# A nanobody against ribosomal RNA large subunit methyltransferase H

The target was ribosomal RNA large subunit methyltransferase H from a Clostridiales bacterium.

Target sequence: MSINIVCVGNLKEKFWKDAINEYSKRISAFAKISIFEVKESIYGMSDQEILKAKKEEALRLEKFKSQFNVALEIKGEEFTSEEFADKINSLMTRGTSSVSFFVGGSFGLDKVFSDSLNLKLSFSNFTFPHQLMRVILIEQIYRAFTIINGKTYHK

Starting nanobody, numbered sequentially: EVQLVESGGGLVQPGGSLRLSCAASGFTFGPPVMAWFRQAPGKEREFVAESYSEYLFIYGASVVGRFTMSRDDSKNTVYLQMNSLRAEDTAVYYCAAVPGSSPTNELAYWGQGTLVTVSS

Structure prediction before any mutation:
Amino acid sequence: MSINIVCVGNLKEKFWKDAINEYSKRISAFAKISIFEVKESIYGMSDQEILKAKKEEALRLEKFKSQFNVALEIKGEEFTSEEFADKINSLMTRGTSSVSFFVGGSFGLDKVFSDSLNLKLSFSNFTFPHQLMRVILIEQIYRAFTIINGKTYHK
Amino acid sequence: EVQLVESGGGLVQPGGSLRLSCAASGFTFGPPVMAWFRQAPGKEREFVAESYSEYLFIYGASVVGRFTMSRDDSKNTVYLQMNSLRAEDTAVYYCAAVPGSSPTNELAYWGQGTLVTVSS
Repeated sequence: MSINIVCVGNLKEKFWKDAINEYSKRISAFAKISIFEVKESIYGMSDQEILKAKKEEALRLEKFKSQFNVALEIKGEEFTSEEFADKINSLMTRGTSSVSFFVGGSFGLDKVFSDSLNLKLSFSNFTFPHQLMRVILIEQIYRAFTIINGKTYHK
Repeated sequence: EVQLVESGGGLVQPGGSLRLSCAASGFTFGPPVMAWFRQAPGKEREFVAESYSEYLFIYGASVVGRFTMSRDDSKNTVYLQMNSLRAEDTAVYYCAAVPGSSPTNELAYWGQGTLVTVSS
């Protein structure tokens, strides 16, 4: 199974990259993981400027859609780690060979783009920095594989 | 004395392939973080790919599915395999690096670049 993590904006701090690198290393035993960055659009803080930025970012994300596409959003569906693992395992069992996870920039994903995807995933009603969201996502992907493969990690 | 030397640029037809190399020397502690950037005439420099380690490769949007970065730490060399080349890929390609021990992600060293021209 190939897993794509597609992000708006670049990682700005080494500690974010160090964390992601560790989980990329661990996931490599179970799956092929690829990380893609698209340029963030920056205008002003008005509602119209924010919407313009999100739409431009969405255009850059479209080419990364694969067989099953997941939006990370606060208003998405909340899963336990076990439910998330069951979802990934079900996709593999049904012959899905590629999954794309989309992480928005500072203002989140464009609504039209996220509505076009197969699943909207939420980790919490809390607001997190988008770079921390990437770390949480890759850790939960690793955790899901440990559950699927019966490894001692998830408690 | 850090040096980055790019090679492998040239003229290629649309749909063709090219492999770029960047040999790094002068890093004293572990393999560096290495990256590829490109700059087309009249355009801003664009991120292409980064090898943070042998486990973490990050790609820019414009090269999805066509370019693959790899590294050989025994030779302190990174590669950029470019397939399905298009006219829009015409640019000077730059190798960049930061020491693996660096506390920041700021790329501190740059090569002189290698020209890739995609034309029929």

All structures and binding outcomes described here were computed predictions, not measurements.

## CDR2 and the target helix

In terms of binding the target, Leu56Met was predicted to make the binder far inferior to the starting design. Leu56, in CDR2, had rested against target Ile20 and Asn21 on a helix and Ile35 on a strand. Methionine is also hydrophobic, though longer and more flexible, yet the variant could not be placed reliably, so no new contacts explained the loss.

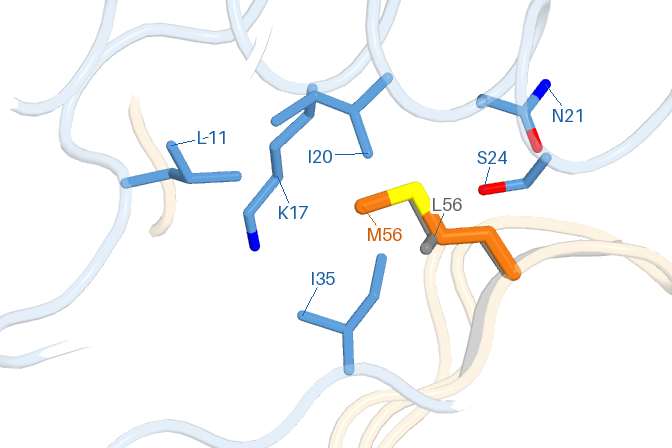
Leu56Met near target Ile20, Asn21 and Ile35, with the old side chain gray, the new one orange and target residues blue. Each close-up shows one of several predicted models, with close polar atoms joined by dashes; the discussion ignores those that don't recur across predictions.

For this binder, Tyr55Leu greatly hindered predicted binding. The CDR2 tyrosine had lain against target Lys25, and with leucine the binding mode became uncertain. A flat ring may have covered the lysine's hydrocarbon stem better.

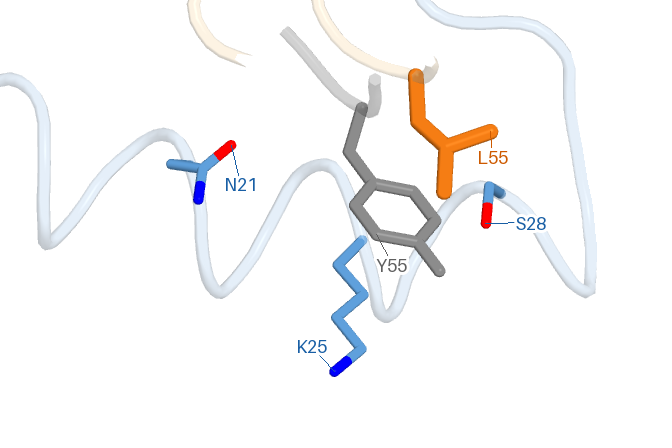
Tyr55Leu laid onto the earlier pose, near target Asn21, Lys25 and Ser28.

Tyr52Arg + Phe57Trp was expected to render the binder far less potent. In CDR2, Tyr52 had hydrogen-bonded to target Lys14 and Asp18, while Phe57 only grazed target Ile35. No dependable complex emerged. Arginine may have been repelled by target Lys14 and Lys17, but the bulkier tryptophan could also have contributed.

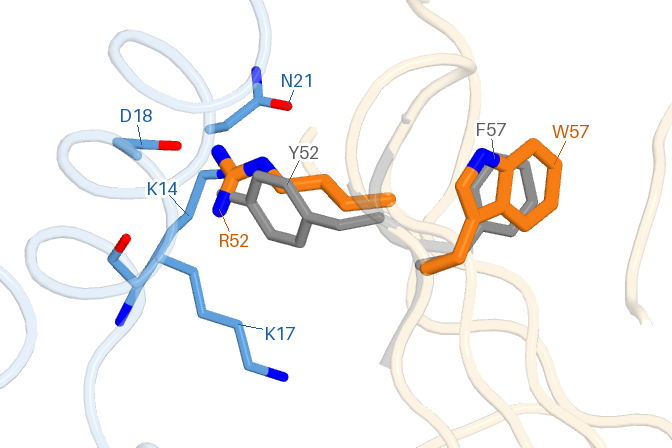
Tyr52Arg + Phe57Trp laid onto the earlier pose, with target Lys14, Lys17, Asp18 and Asn21.

Ser53Val + Asn105Tyr left the binder far inferior in modelled binding, with no settled placement. Valine lacked the hydroxyl through which Ser53, in CDR2, had bonded to target Asn21. Tyrosine added bulk where Asn105, in CDR3, had met target Lys14 and Lys17. Either change could have been responsible.

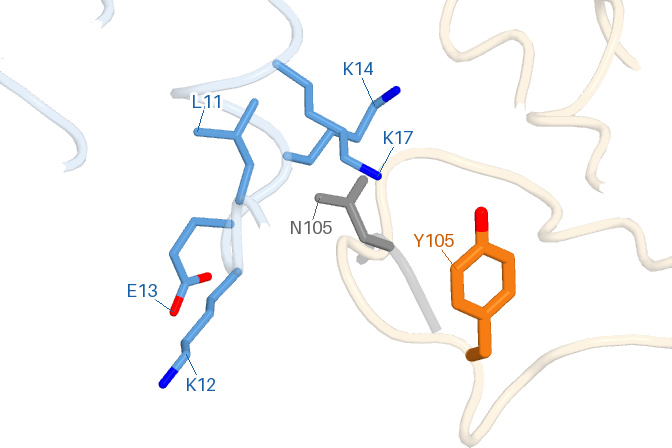
Asn105Tyr laid onto the earlier pose, near target Lys14 and Lys17.

Tyr52Phe + Tyr59Pro + Gly100Arg + Asn105Thr severely hindered computed binding and left the pose unresolved. Tyr59, in CDR2, had formed backbone hydrogen bonds with target Ile35 and Glu37, a pairing that proline, lacking an amide hydrogen, could have disrupted. The variant also removed the Tyr52 hydroxyl and put a positive charge where Gly100, in CDR3, had bonded to target Lys14.

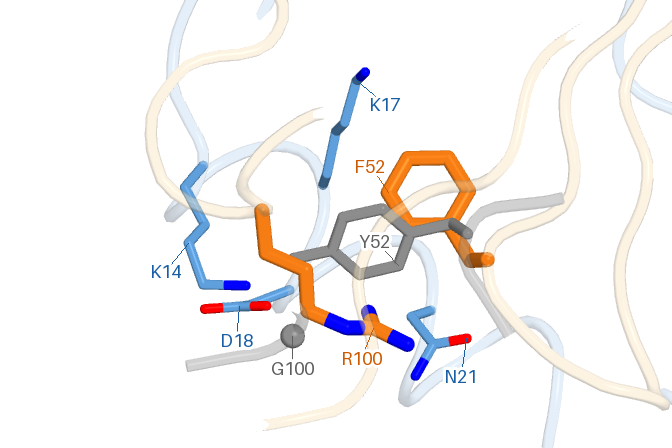
Tyr52Phe and Gly100Arg laid onto the earlier pose, near target Lys14, Lys17, Asp18 and Asn21.

## Between the helix and the strand

Tyr55Phe + Ile58Ser was predicted to render the binder more potent, and became the best design so far. The pose shifted. Where Tyr55 had met only target Lys25, Phe55 also reached Ser24, Ser28 and Ile33, and its backbone bonded to Ile35. Ser58 traded isoleucine's packing against target Ile35 and Glu37 for a hydrogen bond to Glu37.

The binder's Phe57 gained a backbone bond to target Ile35, while its Glu50 lost a salt bridge to target Lys17. A ring without a hydroxyl may have settled more easily between helix and strand, but the two mutations shared the credit.

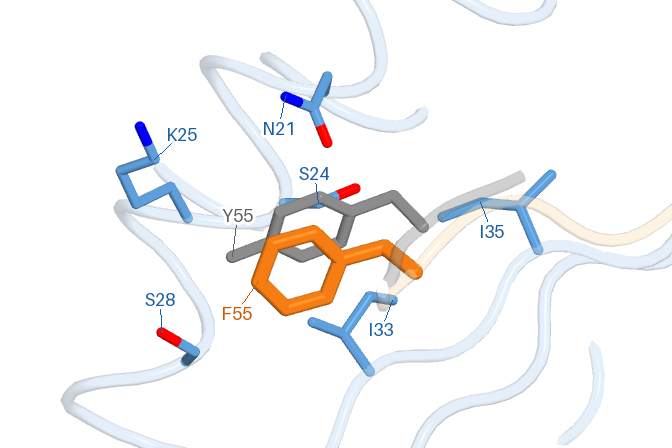
Tyr55Phe with the old binder laid onto the new pose, among target Ser24, Lys25, Ser28, Ile33 and Ile35.

In predicted binding, Tyr52His + Phe55Leu + Phe57Tyr + Ser58Asn made the binder far inferior to that new design, and no reliable pose was found. All four positions had contacted the target, so the cause was unclear, although leucine again removed the ring at position 55.

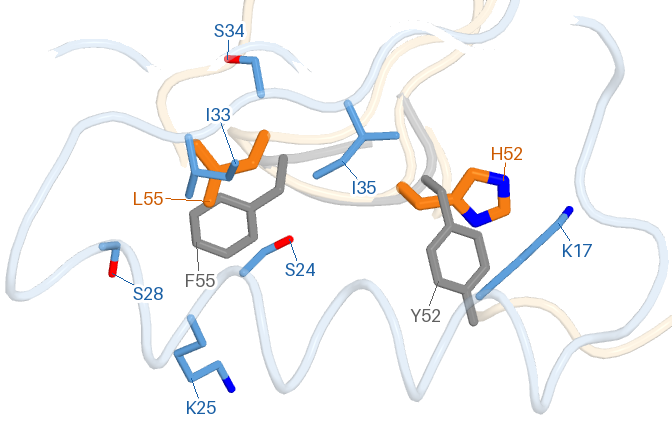
Phe55Leu and Tyr52His laid onto the earlier pose, with target Lys17, Ser24, Lys25 and Ile33.

Val33Ile + Tyr52Leu + Phe55Tyr + Gly100Ser greatly hindered modelled binding and left the placement uncertain. The binder's Val33, in CDR1, and Gly100 had made little or no contact. Losing the bond from Tyr52 to target Asp18, or restoring a hydroxyl near target Ile33, were plausible but untested causes.

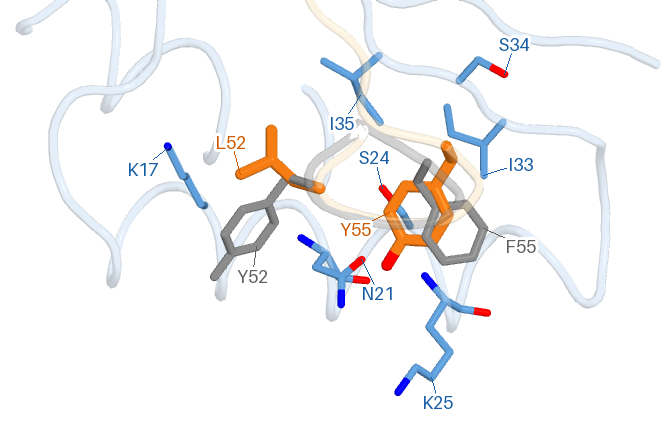
Phe55Tyr and Tyr52Leu laid onto the earlier pose, with target Lys17, Asn21, Lys25 and Ile33.

Phe29Ser + Tyr52Leu + Ser58Ile + Leu107Phe was expected to render the binder less potent than the best design so far. Positions 29 and 107 had no steady contact before or after. Leu52 touched target Lys17 and Asn21 but lost the bond to Asp18, and Ile58 replaced the bond to target Glu37 with packing. The pose shifted, restoring the Glu50 salt bridge but separating Phe55 from target Ser24, Ser28 and Ile33.

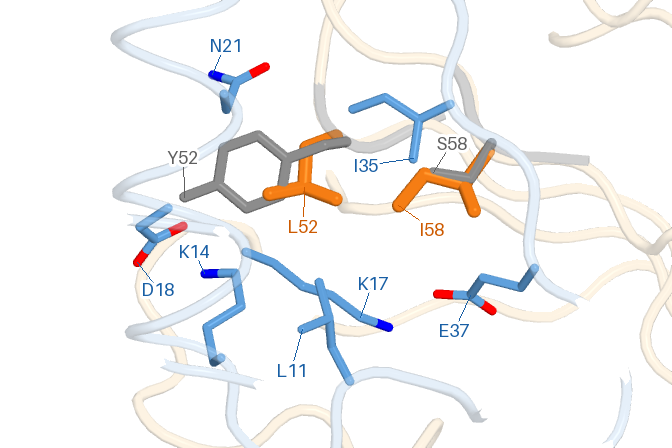
Tyr52Leu and Ser58Ile with the old binder laid onto the new pose, near target Lys17, Asp18, Ile35 and Glu37.

Phe55Thr + Gly100Trp made the binder far inferior in computed binding, without a trustworthy pose. Threonine was probably too small to span the target surface that Phe55 had covered, though tryptophan might also have crowded target Lys14.

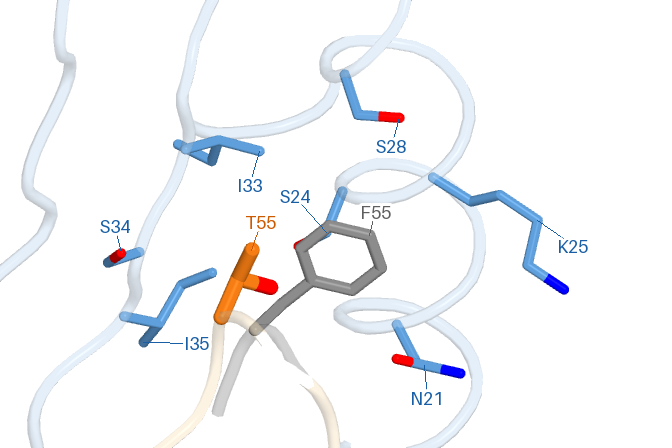
Phe55Thr laid onto the earlier pose, near target Ser24, Lys25, Ser28 and Ile33.

## The CDR2 strand and its neighbours

For this binder, Phe57Val hindered predicted binding. Valine kept the backbone bonds to target Ile35 and Glu37 but lost the contact with target Phe36. This single mutation suggested that ring-to-ring packing added something beyond the strand pairing.

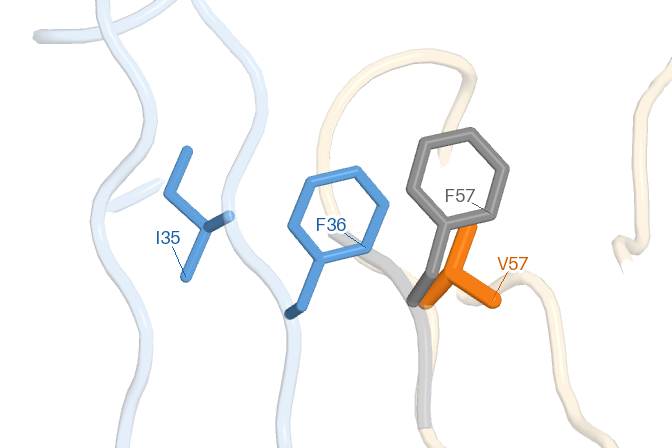
Phe57Val beside target Ile35 and Phe36.

Leu56Met was expected to render the binder more potent, and was carried forward with Phe55 and Ser58. Leucine had touched target Lys17, Ile35 and Glu37. Methionine gave up Glu37 and added Ile20 and Asn21, its longer chain apparently reaching back to the helix in the shifted pose. The same mutation had been strongly disfavored in the starting design, so its value depended on its neighbours.

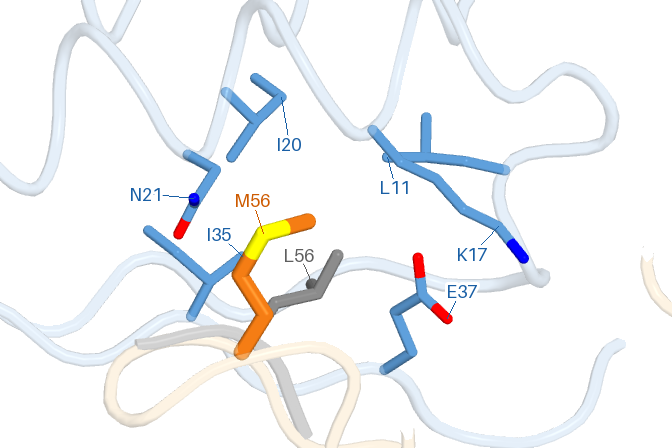
Leu56Met among target Lys17, Ile20, Asn21, Ile35 and Glu37.

In modelled binding, Met56Leu + Ser58Ile made the binder far inferior to the best design so far. It removed both the methionine that reached target Ile20 and the hydroxyl that bonded to target Glu37, and the pose became uncertain. Only Phe55 distinguished this variant from the start, so that ring alone seemed insufficient.

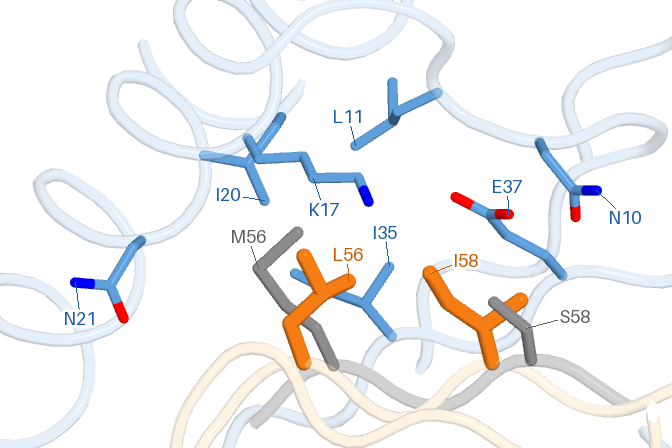
Met56Leu + Ser58Ile near target Ile20, Asn21, Ile35 and Glu37.

Gly100Ser was roughly binding-neutral in the prediction and was not kept. Glycine had made no steady contact, and serine only brushed target Lys14, apparently too lightly to matter.

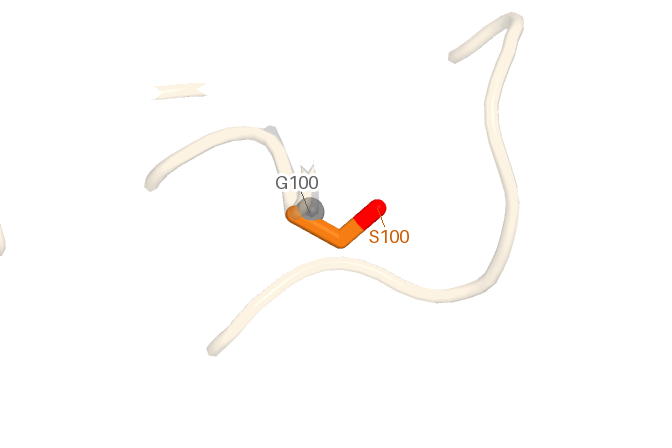
Gly100Ser, with no target residue close enough to be drawn.

Ser58Ile was predicted to render the binder far less potent. Isoleucine lay against target Ile35 and Glu37 but could not make serine's hydrogen bond. The pose shifted, and Phe55 again lost target Ser24, Ser28 and Ile33, even as the Glu50 salt bridge returned. This isolated change suggested that a small polar residue at 58 allowed Phe55 to seat fully.

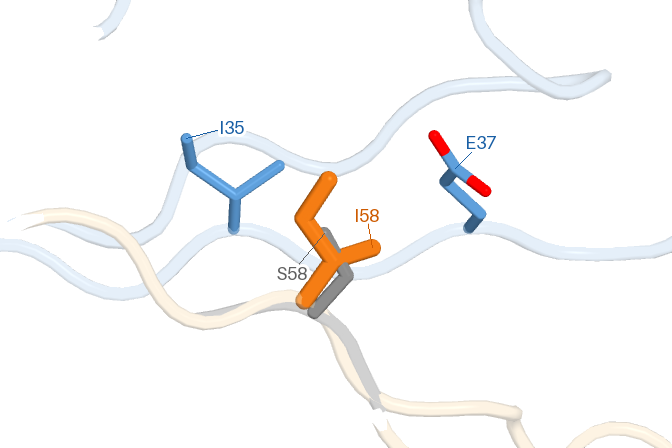
Ser58Ile with the old binder laid onto the new pose, beside target Ile35 and Glu37.

## The CDR loops along helix and strand

Phe55Arg made the binder far inferior in computed binding, with no dependable placement. A flexible, positive side chain was probably a poor substitute for a ring lying between target Lys25 and the hydrophobic Ile33.

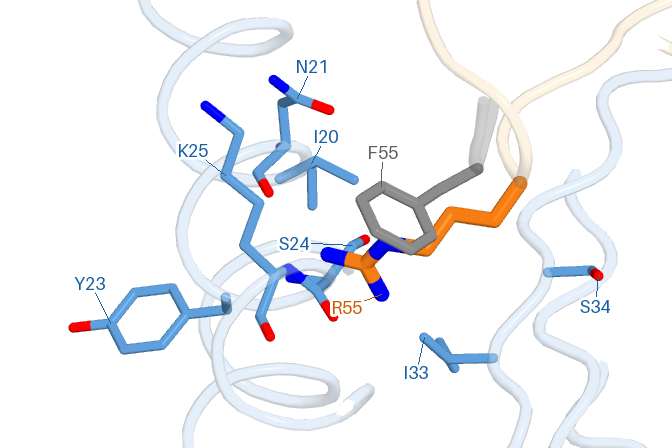
Phe55Arg laid onto the earlier pose, near target Ser24, Lys25 and Ile33.

Tyr52Gly + Phe57Gly + Ser58Arg + Asn105Ser severely hindered predicted binding and left the pose unresolved. The glycines removed rings that had met target Lys17 and Phe36, and may have loosened CDR2. Arginine could in principle have paired with target Glu37, but its effect could not be separated from the others.

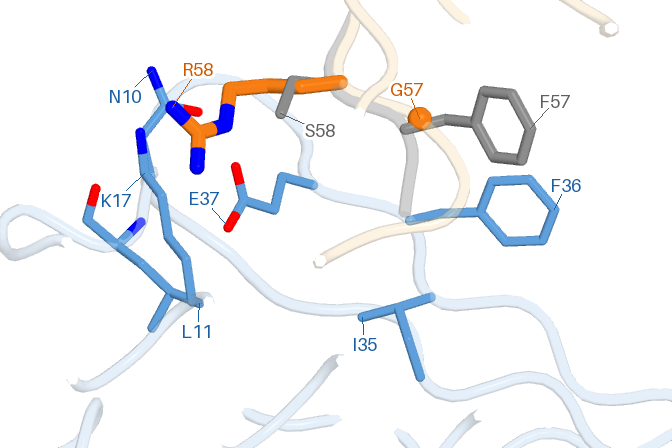
Ser58Arg and Phe57Gly laid onto the earlier pose, near target Ile35, Phe36 and Glu37.

Phe29Asp + Phe57Tyr + Gly100Ser + Ala108Asp was expected to render the binder more potent than the best design so far, and was kept. Tyr57 preserved phenylalanine's backbone bonds and its contact with target Phe36. Ser100 gained a backbone hydrogen bond to target Lys14, although that mutation alone had been about neutral. Positions 29 and 108 made no steady contact before or after. The aspartates might have complemented the target's lysines from a distance, but the contacts did not establish which mutation helped.

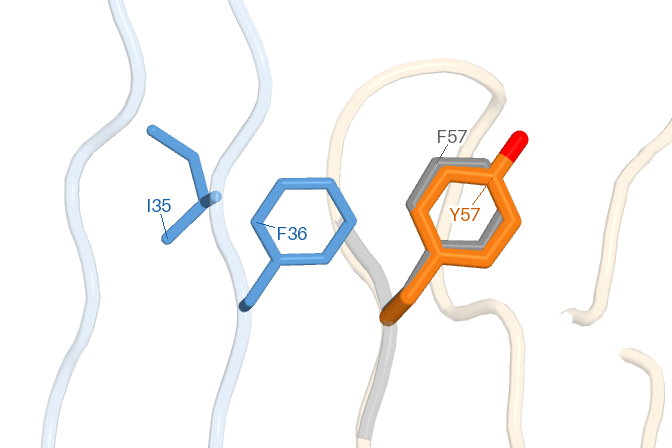
Phe57Tyr beside target Ile35 and Phe36.

## The interface as a whole

That variant was the best overall, with a confidently modelled interface and predicted binding far better than the start. It carried Phe29Asp + Tyr55Phe + Leu56Met + Phe57Tyr + Ile58Ser + Gly100Ser + Ala108Asp.

Final nanobody: EVQLVESGGGLVQPGGSLRLSCAASGFTDGPPVMAWFRQAPGKEREFVAESYSEFMYSYGASVVGRFTMSRDDSKNTVYLQMNSLRAEDTAVYYCAAVPSSSPTNELDYWGQGTLVTVSS

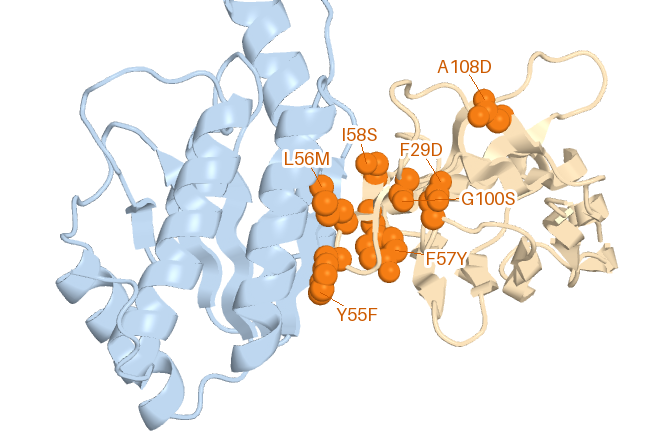
The final complex, with the target pale blue, the binder pale orange and side chains that differ from the start as orange spheres.

The predictions favored a binder whose CDR2 paired with the target strand through the backbones of positions 55, 57 and 59 while its side chains reached the adjacent helix. They favored phenylalanine at 55 beside target Lys25 and Ile33, an aromatic ring at 57 against target Phe36, and serine at 58 bonding to target Glu37. Methionine at 56 was preferred only once Phe55 and Ser58 were present. The binder's Tyr52 and Ser53 supplied hydrogen bonds to the helix and Tyr59 met target Phe36 and Phe64, though none was mutated alone.

The changes to avoid, according to the predictions, were losing the ring at 55 or 57, placing a positive charge at 55, and returning to isoleucine at 58. A well-seated CDR2 appeared to matter more than the salt bridge to target Lys17.